The binder covers a patch on a DUF1488 family protein from Rhizobium setariae, made up of one face of a helix and the loops nearby. This surface mixes charged and polar side chains with exposed nonpolar ones, including leucines, a valine and a proline. The binder is a 73-residue minibinder that meets it with its second and third helices.

Target sequence: MEAHVRRLLNYEQHHTPVGSMVVRFYHSGDQIRCYVRQTLADETGDKIFPGEGLDPEVALRLAANRLQDHPDQPIYIELSEGIQWNPDWVEDTAT

Starting binder sequence: MSEEEREFLYLIEVFKGPEGQRFLYSILQPMDDVYHRIRRKKGSSGYSPGTREFIRLYFLLNRVEEYFLKNGQ

Structure prediction before any mutation:
Amino acid sequence: MEAHVRRLLNYEQHHTPVGSMVVRFYHSGDQIRCYVRQTLADETGDKIFPGEGLDPEVALRLAANRLQDHPDQPIYIELSEGIQWNPDWVEDTAT
Amino acid sequence: MSEEEREFLYLIEVFKGPEGQRFLYSILQPMDDVYHRIRRKKGSSGYSPGTREFIRLYFLLNRVEEYFLKNGQ
Repeated sequence: MEAHVRRLLNYEQHHTPVGSMVVRFYHSGDQIRCYVRQTLADETGDKIFPGEGLDPEVALRLAANRLQDHPDQPIYIELSEGIQWNPDWVEDTAT
Repeated sequence: MSEEEREFLYLIEVFKGPEGQRFLYSILQPMDDVYHRIRRKKGSSGYSPGTREFIRLYFLLNRVEEYFLKNGQ
């Protein structure tokens, strides 16, 4: 099975589709940590996946795992204030 | 070694490798939904024994996934 490069899009509360997989990046002291959630339509709140305080690379892998049957669905990136995207967080490079 | 550690190591062996890991993730998807509903319906009387066992297993399998995510396997 050929590898599929998954699209990463910016999260926007009013424009991100319901059911979307979101990875939130936040400051934890001097480090950037993540958690993963899936947006829901109702007012019961979003589904937050186990594993808080994840490394960015791990969180992105977790989100991709939960979307393994939907390769066309993007992962939405939510960066808290002051965080800039780091391309090294993406695991597409062979090591 | 504790019974919990033995169970964890057994599950690592069951799910190791690309096909095993894909299967683990396919099992976790519906379990995510079940767990979310359990959280939303939690009453003051707590959980039944069956529900508590489901939650235990769910978190154990998430630990197995976390192991693979951190170790690149």

Nothing here is measured in a laboratory: every structure and every outcome comes from computational prediction. Each round mutates the parent sequence, meaning the best binder so far, and is compared with it.

## Round 1: D32E and L69K

With D32E and L69K together, the modelled interaction gets far weaker. In the parent, D32 on helix 2 forms a salt bridge with target R66 and touches target F49, while L69 on helix 3 rests against target V58, R61 and L62. The variant cannot be placed reliably, so its contacts are unknown. Glutamate may overreach the salt bridge, or lysine may sit poorly beside nonpolar groups and an arginine. Both mutations are discarded.

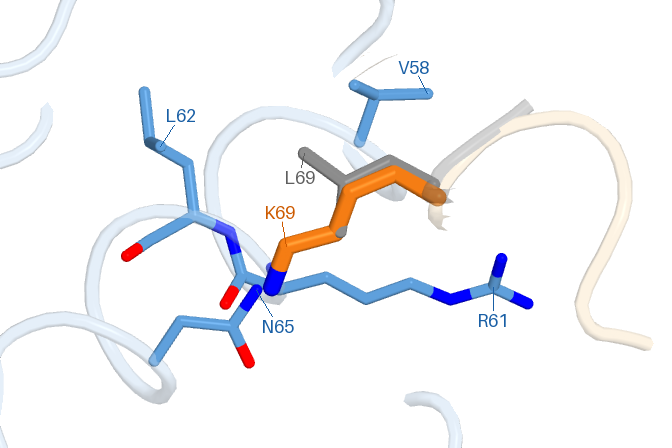
L69K laid onto the parent's pose near target V58, R61, L62 and N65, with the old side chain gray, the new one orange and target residues blue. Throughout, dashed lines are the polar contacts of just the one model drawn; the text follows the consensus of the predictions, so the two can differ.

## Round 2: R40K and Y58I

The combination of R40K and Y58I ranks worse. Binder R40 originally lies against T44 in a target loop, and binder Y58 against target P50. No dependable pose emerges for the variant. Aromatic rings offer proline a broad, flat face that isoleucine cannot reproduce, which may matter here, although the lysine's effect cannot be separated out. The parent stays.

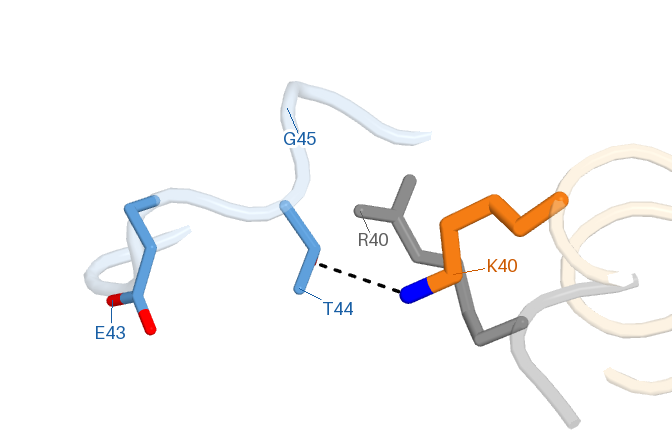
R40K beside target E43, T44 and G45.

## Round 3: Y25H and F59L

Y25H with F59L comes out far ahead in the prediction. On helix 2, Y25 touches and hydrogen bonds to target N65; H25 instead lies against target R66 and Q68 and hydrogen bonds to Q68 and D69. On helix 3, L59 keeps the contact that phenylalanine makes with target P50.

Elsewhere, binder E66 gains contact with target L54, and binder K70 with target V58. Binder R22 loses its backbone hydrogen bond to target Q68, and binder L28 and Q29 loosen from target R66. Histidine, compact and able to donate and accept hydrogen bonds, plausibly suits this polar corner, but the credit belongs to the pair. Both mutations enter the parent sequence.

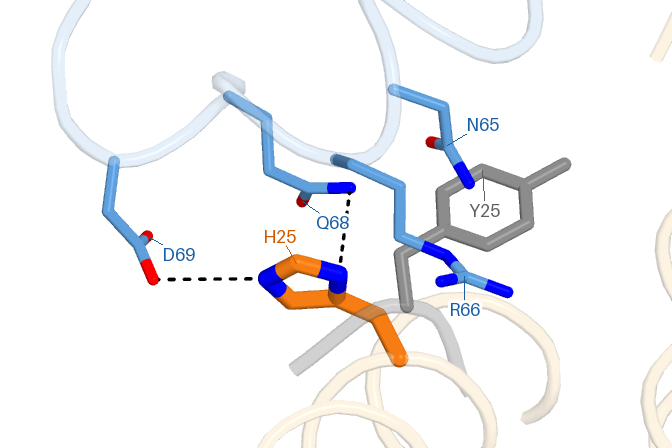
Y25H among target N65, R66, Q68 and D69.

## Round 4: H36Q

H36Q underperforms in silico. H36, on helix 2, lies against target L40 and K47, whereas glutamine retains only K47. The flat ring probably covers the leucine in a way that a flexible amide does not. Histidine is kept.

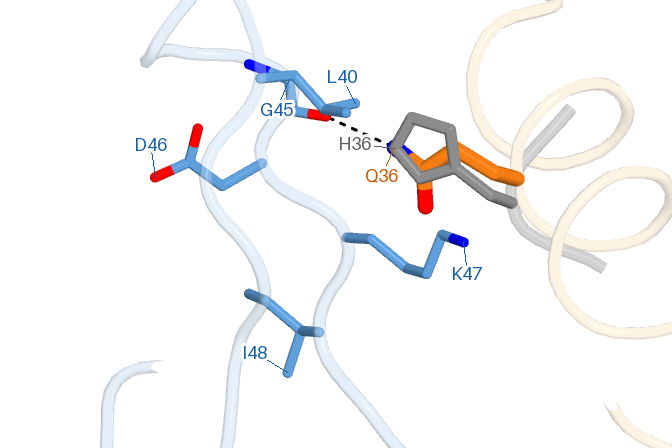
H36Q near target L40, K47 and I48.

## Round 5: Q29Y and R39Y

Introducing Q29Y and R39Y is disfavored by the calculation. On helix 2, Q29 only grazes target R66 and D69, and R39 has no persistent partner. Y29 settles against target N65, R66 and Q68, while Y39 brushes target I48.

Binder L69 also gains contact with target V58. However, binder H25 loses its contact with target R66 and its hydrogen bond to D69, and binder E65 loses its hydrogen bond to target N65. The large ring at 29 may be competing for surface that its neighbors already use. Neither tyrosine is retained.

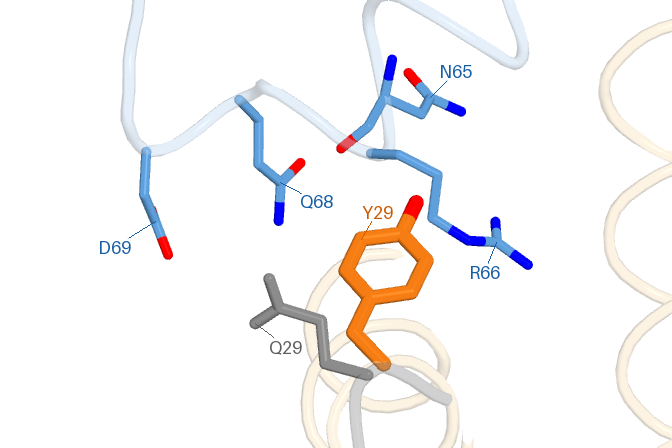
Q29Y beside target N65, R66, Q68 and D69.

## Round 6: L28V and L69Q

The variant carrying L28V and L69Q ranks far worse. In the parent, L28 only skims target R66, while L69 sits against target R61 and L62, with a backbone hydrogen bond to R61. The new pose is too uncertain to interpret. Glutamine may be too polar to replace that leucine, but valine is also a poorer helix former and could disturb helix 2. Both leucines remain.

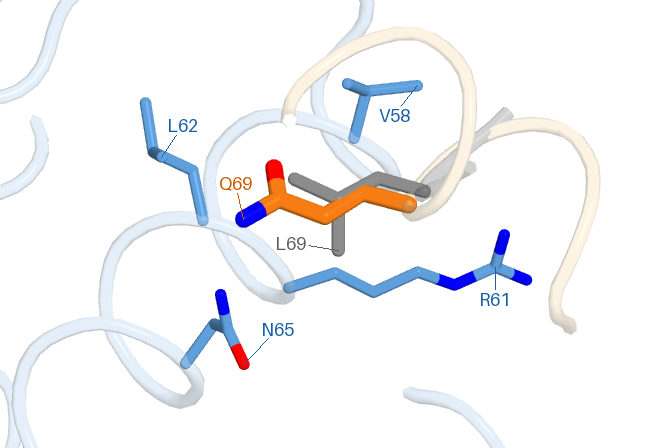
L69Q laid onto the parent's pose near target V58, R61, L62 and N65.

## Round 7: Y58F and E65R

The calculation strongly disfavors Y58F with E65R. Binder Y58 touches target P50, and binder E65, on helix 3, hydrogen bonds to target N65 and forms a salt bridge with R66. The prediction finds no trustworthy placement for the variant. Phenylalanine removes only a hydroxyl, whereas arginine would bring a positive charge next to target R66. Repulsion is therefore a reasonable, unproven explanation, and the parent is unchanged.

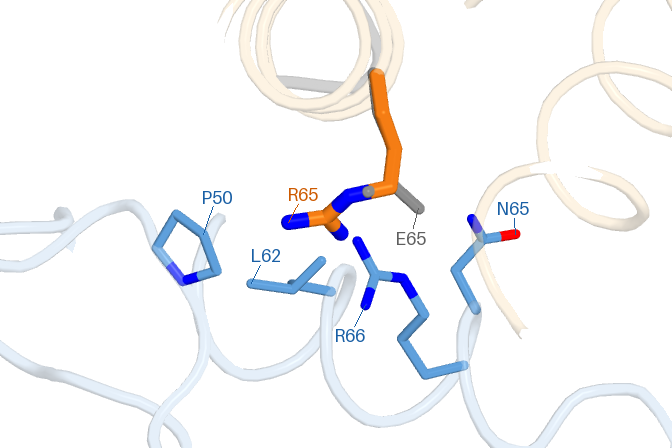
E65R laid onto the parent's pose near target P50, L62, N65 and R66.

## Round 8: R40S

R40S leaves the ranking about the same. R40, on helix 2, hydrogen bonds to target T44, which the short serine hardly reaches. This contact thus seems to contribute little, and by inference Y58I becomes the likelier cause of the decline in round 2. With no gain from serine, arginine stays.

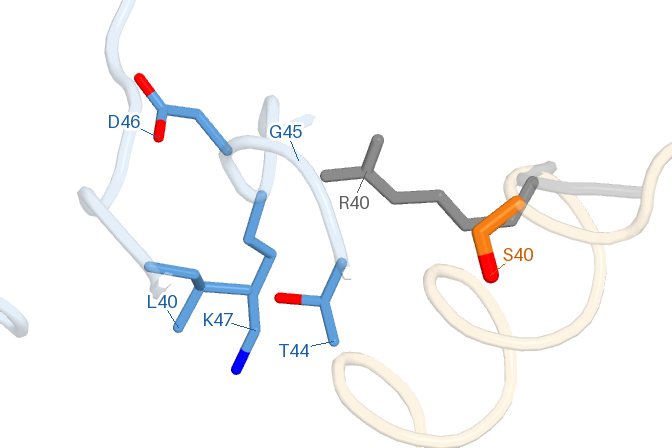
R40S near target T44, G45, D46 and K47.

## Round 9: Y58L and L69E

Y58L and L69E together fall far behind in the prediction. They replace the ring beside target P50 and the leucine against target R61 and L62, and the variant's position is left unresolved. Glutamate could in principle pair with R61, but it would also place a charge beside nonpolar L62. Either mutation could be responsible, and both are dropped.

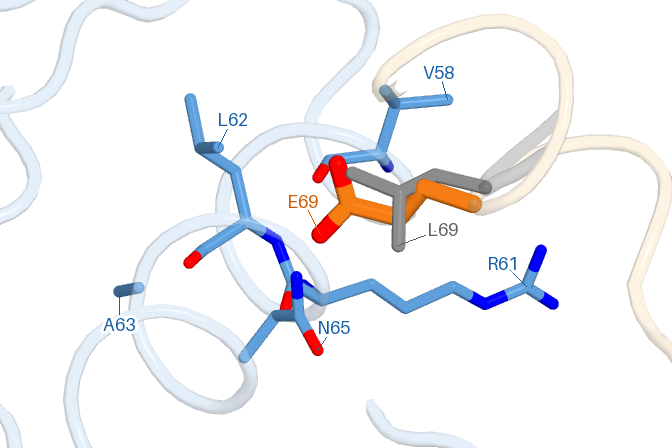
L69E laid onto the parent's pose near target V58, R61, L62 and N65.

## Round 10: V34P

V34P makes the modelled interaction far weaker. Neither valine nor proline at this helix 2 position has a lasting target contact, yet the binder shifts. Binder D32 loses target F49 and its salt bridge with R66, and binder D33 loses its salt bridge with target K47. New contacts from binder H36, F54 and L59 to target I48, P50 and L54, respectively, do not compensate.

Proline lacks the backbone amide hydrogen that a helix needs, so it probably distorts the segment presenting both aspartates. Valine is kept.

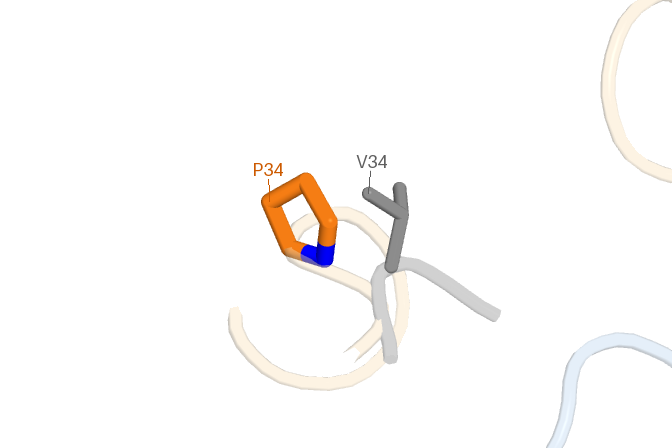
V34P with the parent binder laid onto the new pose and no target residue close enough to be drawn.

## Round 11: N62S and E66I

N62S with E66I outperforms the parent in silico. Both lie on helix 3. Binder N62 touches target P50 and hydrogen bonds to R66; serine keeps only the proline contact. Binder I66 rests against target L54, as the glutamate does before it, and binder E65 gains contact with target L62.

Isoleucine is a more natural partner for leucine than a charged side chain is, and the smaller serine may let the helix settle, though their contributions are not separated. Both are carried forward.

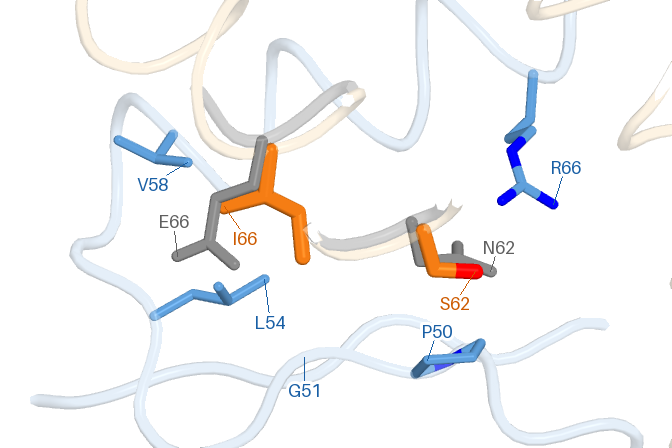
E66I and N62S near target P50, L54, V58 and R66.

## Round 12: S44P and Y47R

S44P and Y47R make essentially no difference to the ranking. Both sit in a binder loop, without sustained target contact before or after. Loops often accommodate proline more readily than helices do, which may explain the contrast with V34P. The parent sequence is retained.

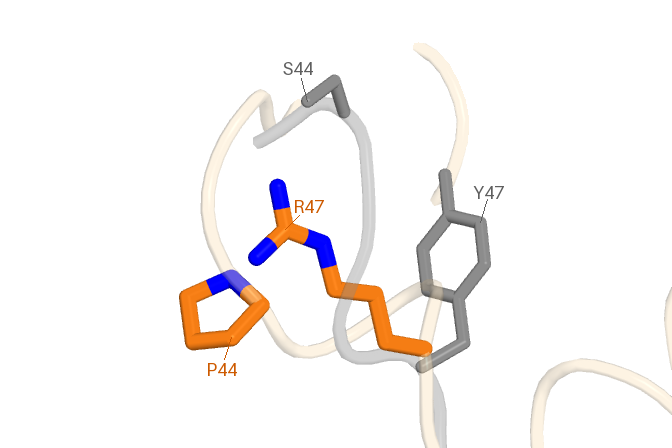
S44P and Y47R with the parent binder laid onto the new pose and no target residue close enough to be drawn.

## Round 13: E65D

E65D ranks far worse. Binder E65 touches target L62, hydrogen bonds to N65 and forms a salt bridge with R66. Aspartate, shorter by a methylene group, preserves only the salt bridge. Binder H25 also trades its contact with target R66 for N65, while binder L28 and Q29 re-engage R66.

Negative charge alone is evidently insufficient. Reach toward target L62 and N65 seems to matter, and aspartate's lower helix propensity may add to the cost. The mutation is discarded.

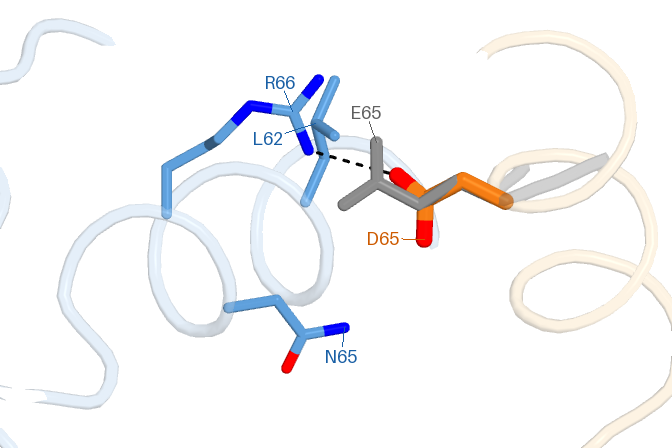
E65D beside target L62, N65 and R66.

## Round 14: D33E and H36N

With D33E and H36N, the predicted interaction gets weaker. Binder E33 preserves the aspartate's salt bridge with target K47. Binder N36 still touches K47 and adds a hydrogen bond to the backbone of target I48, but gives up the histidine's contact with L40. Binder R39 gains target I48, while binder L59 loses target P50.

Losing L40 echoes H36Q and again suggests that the ring is useful, although D33E may contribute. Neither mutation is kept.

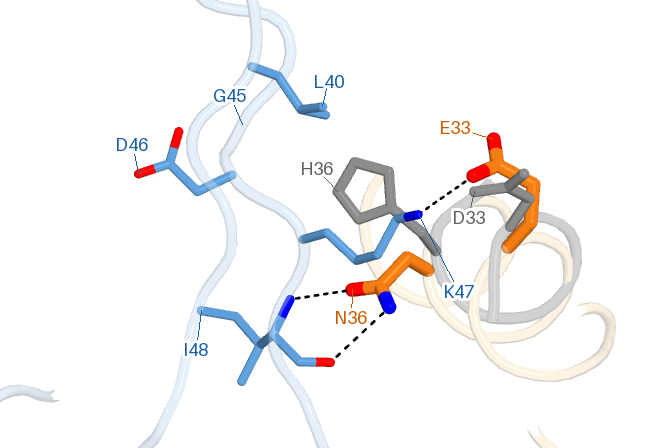
H36N and D33E near target L40, K47 and I48.

## Round 15: D32K and L69V

The pair D32K and L69V underperforms by a wide margin in silico. In the parent, D32 touches target F49 and pairs with R66, and L69 lies against target R61 and L62. The variant yields no credible pose. Lysine could turn attraction to R66 into repulsion, while valine, though nonpolar, may be too short to replace leucine. The parent stands.

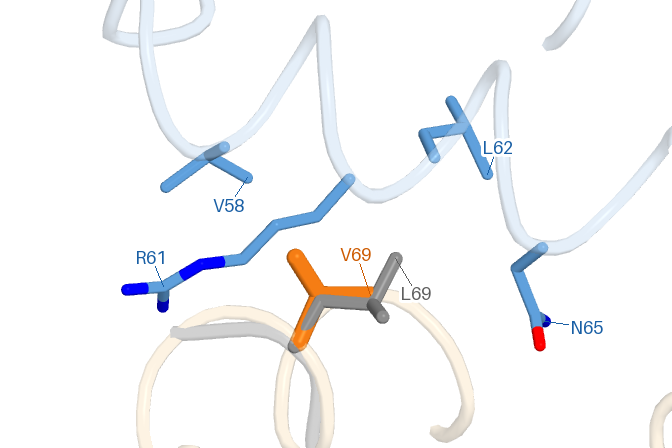
L69V laid onto the parent's pose near target V58, R61, L62 and N65.

## Round 16: E65L

E65L is favored by the calculation. Leucine gives up the glutamate's hydrogen bond to target N65 and salt bridge with R66, and instead fits against target L62 and N65.

This single mutation shows that the prediction does not require a charge here. Aspartate keeps the salt bridge and ranks lower, whereas leucine abandons it and ranks higher, suggesting that nonpolar coverage of L62 and N65 counts for more. Target R66 also still has binder D32 as a partner. L65 joins the parent sequence.

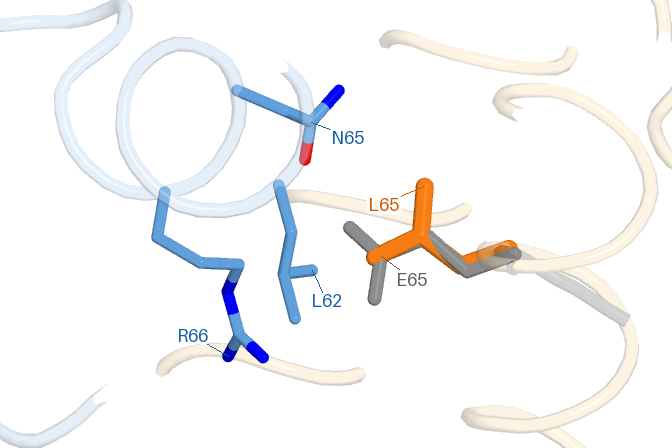
E65L beside target L62, N65 and R66.

## Round 17: Q21R and F23E

When Q21R and F23E are introduced, the modelled interaction gets stronger. Neither original helix 2 residue has a consistent target contact. R21 now makes a backbone hydrogen bond with target N65, while E23 still has no regular partner. Binder R22 gains contact with target Q68 and binder H25 hydrogen bonds to target R66, although binder D32 loses target F49.

A small adjustment of helix 2 could account for this, but the contacts reveal no direct role for E23, and neither mutation is tested alone. Both are kept.

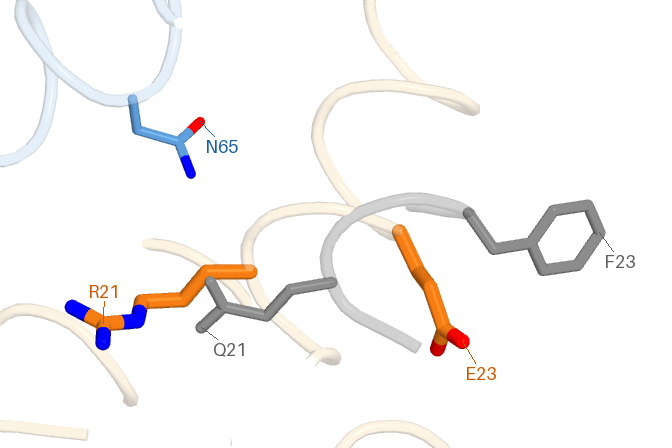
Q21R and F23E with target N65.

## The resulting design

The best design overall comes from round 17 and carries Q21R, F23E, Y25H, F59L, N62S, E65L and E66I. It ranks far better than the start, and its interface is predicted with confidence.

Final binder sequence: MSEEEREFLYLIEVFKGPEGRRELHSILQPMDDVYHRIRRKKGSSGYSPGTREFIRLYLLLSRVLIYFLKNGQ

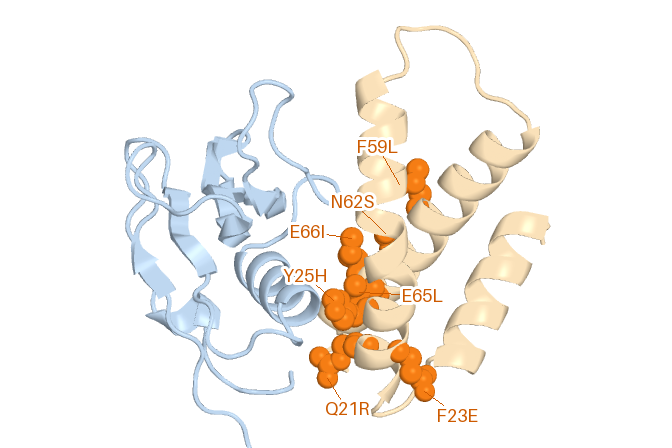
The whole final complex, with the target pale blue, the binder pale orange and side chains that differ from the start as orange spheres.

## What this target asks of a binder

Along binder helix 3, the predictions favor a largely nonpolar face: L65 against target L62 and N65, I66 against L54, and L69 against R61 and L62, with K70 reaching V58. Binder Y58, L59 and the small S62 gather around target P50. The evidence for leucine at 65 is direct. Every replacement of Y58 or L69 ranks lower, but always alongside another mutation, so retaining them is a precaution.

Along helix 2, the predictions favor polar and charged partners. H25 hydrogen bonds to target R66 and D69, R21 and R22 engage N65 and Q68, and the acids D32 and D33 pair with R66 and K47. Histidine at 36 covers target L40 and K47 and is preferred to an amide. Position 40 appears tolerant, even though its arginine contacts target D42 and T44.

The calculations argue against proline within helix 2 and aspartate at 65. Less certainly, they also argue against positive charges at 32 or 65, a bulky ring at 29, and polar or shorter side chains at 69.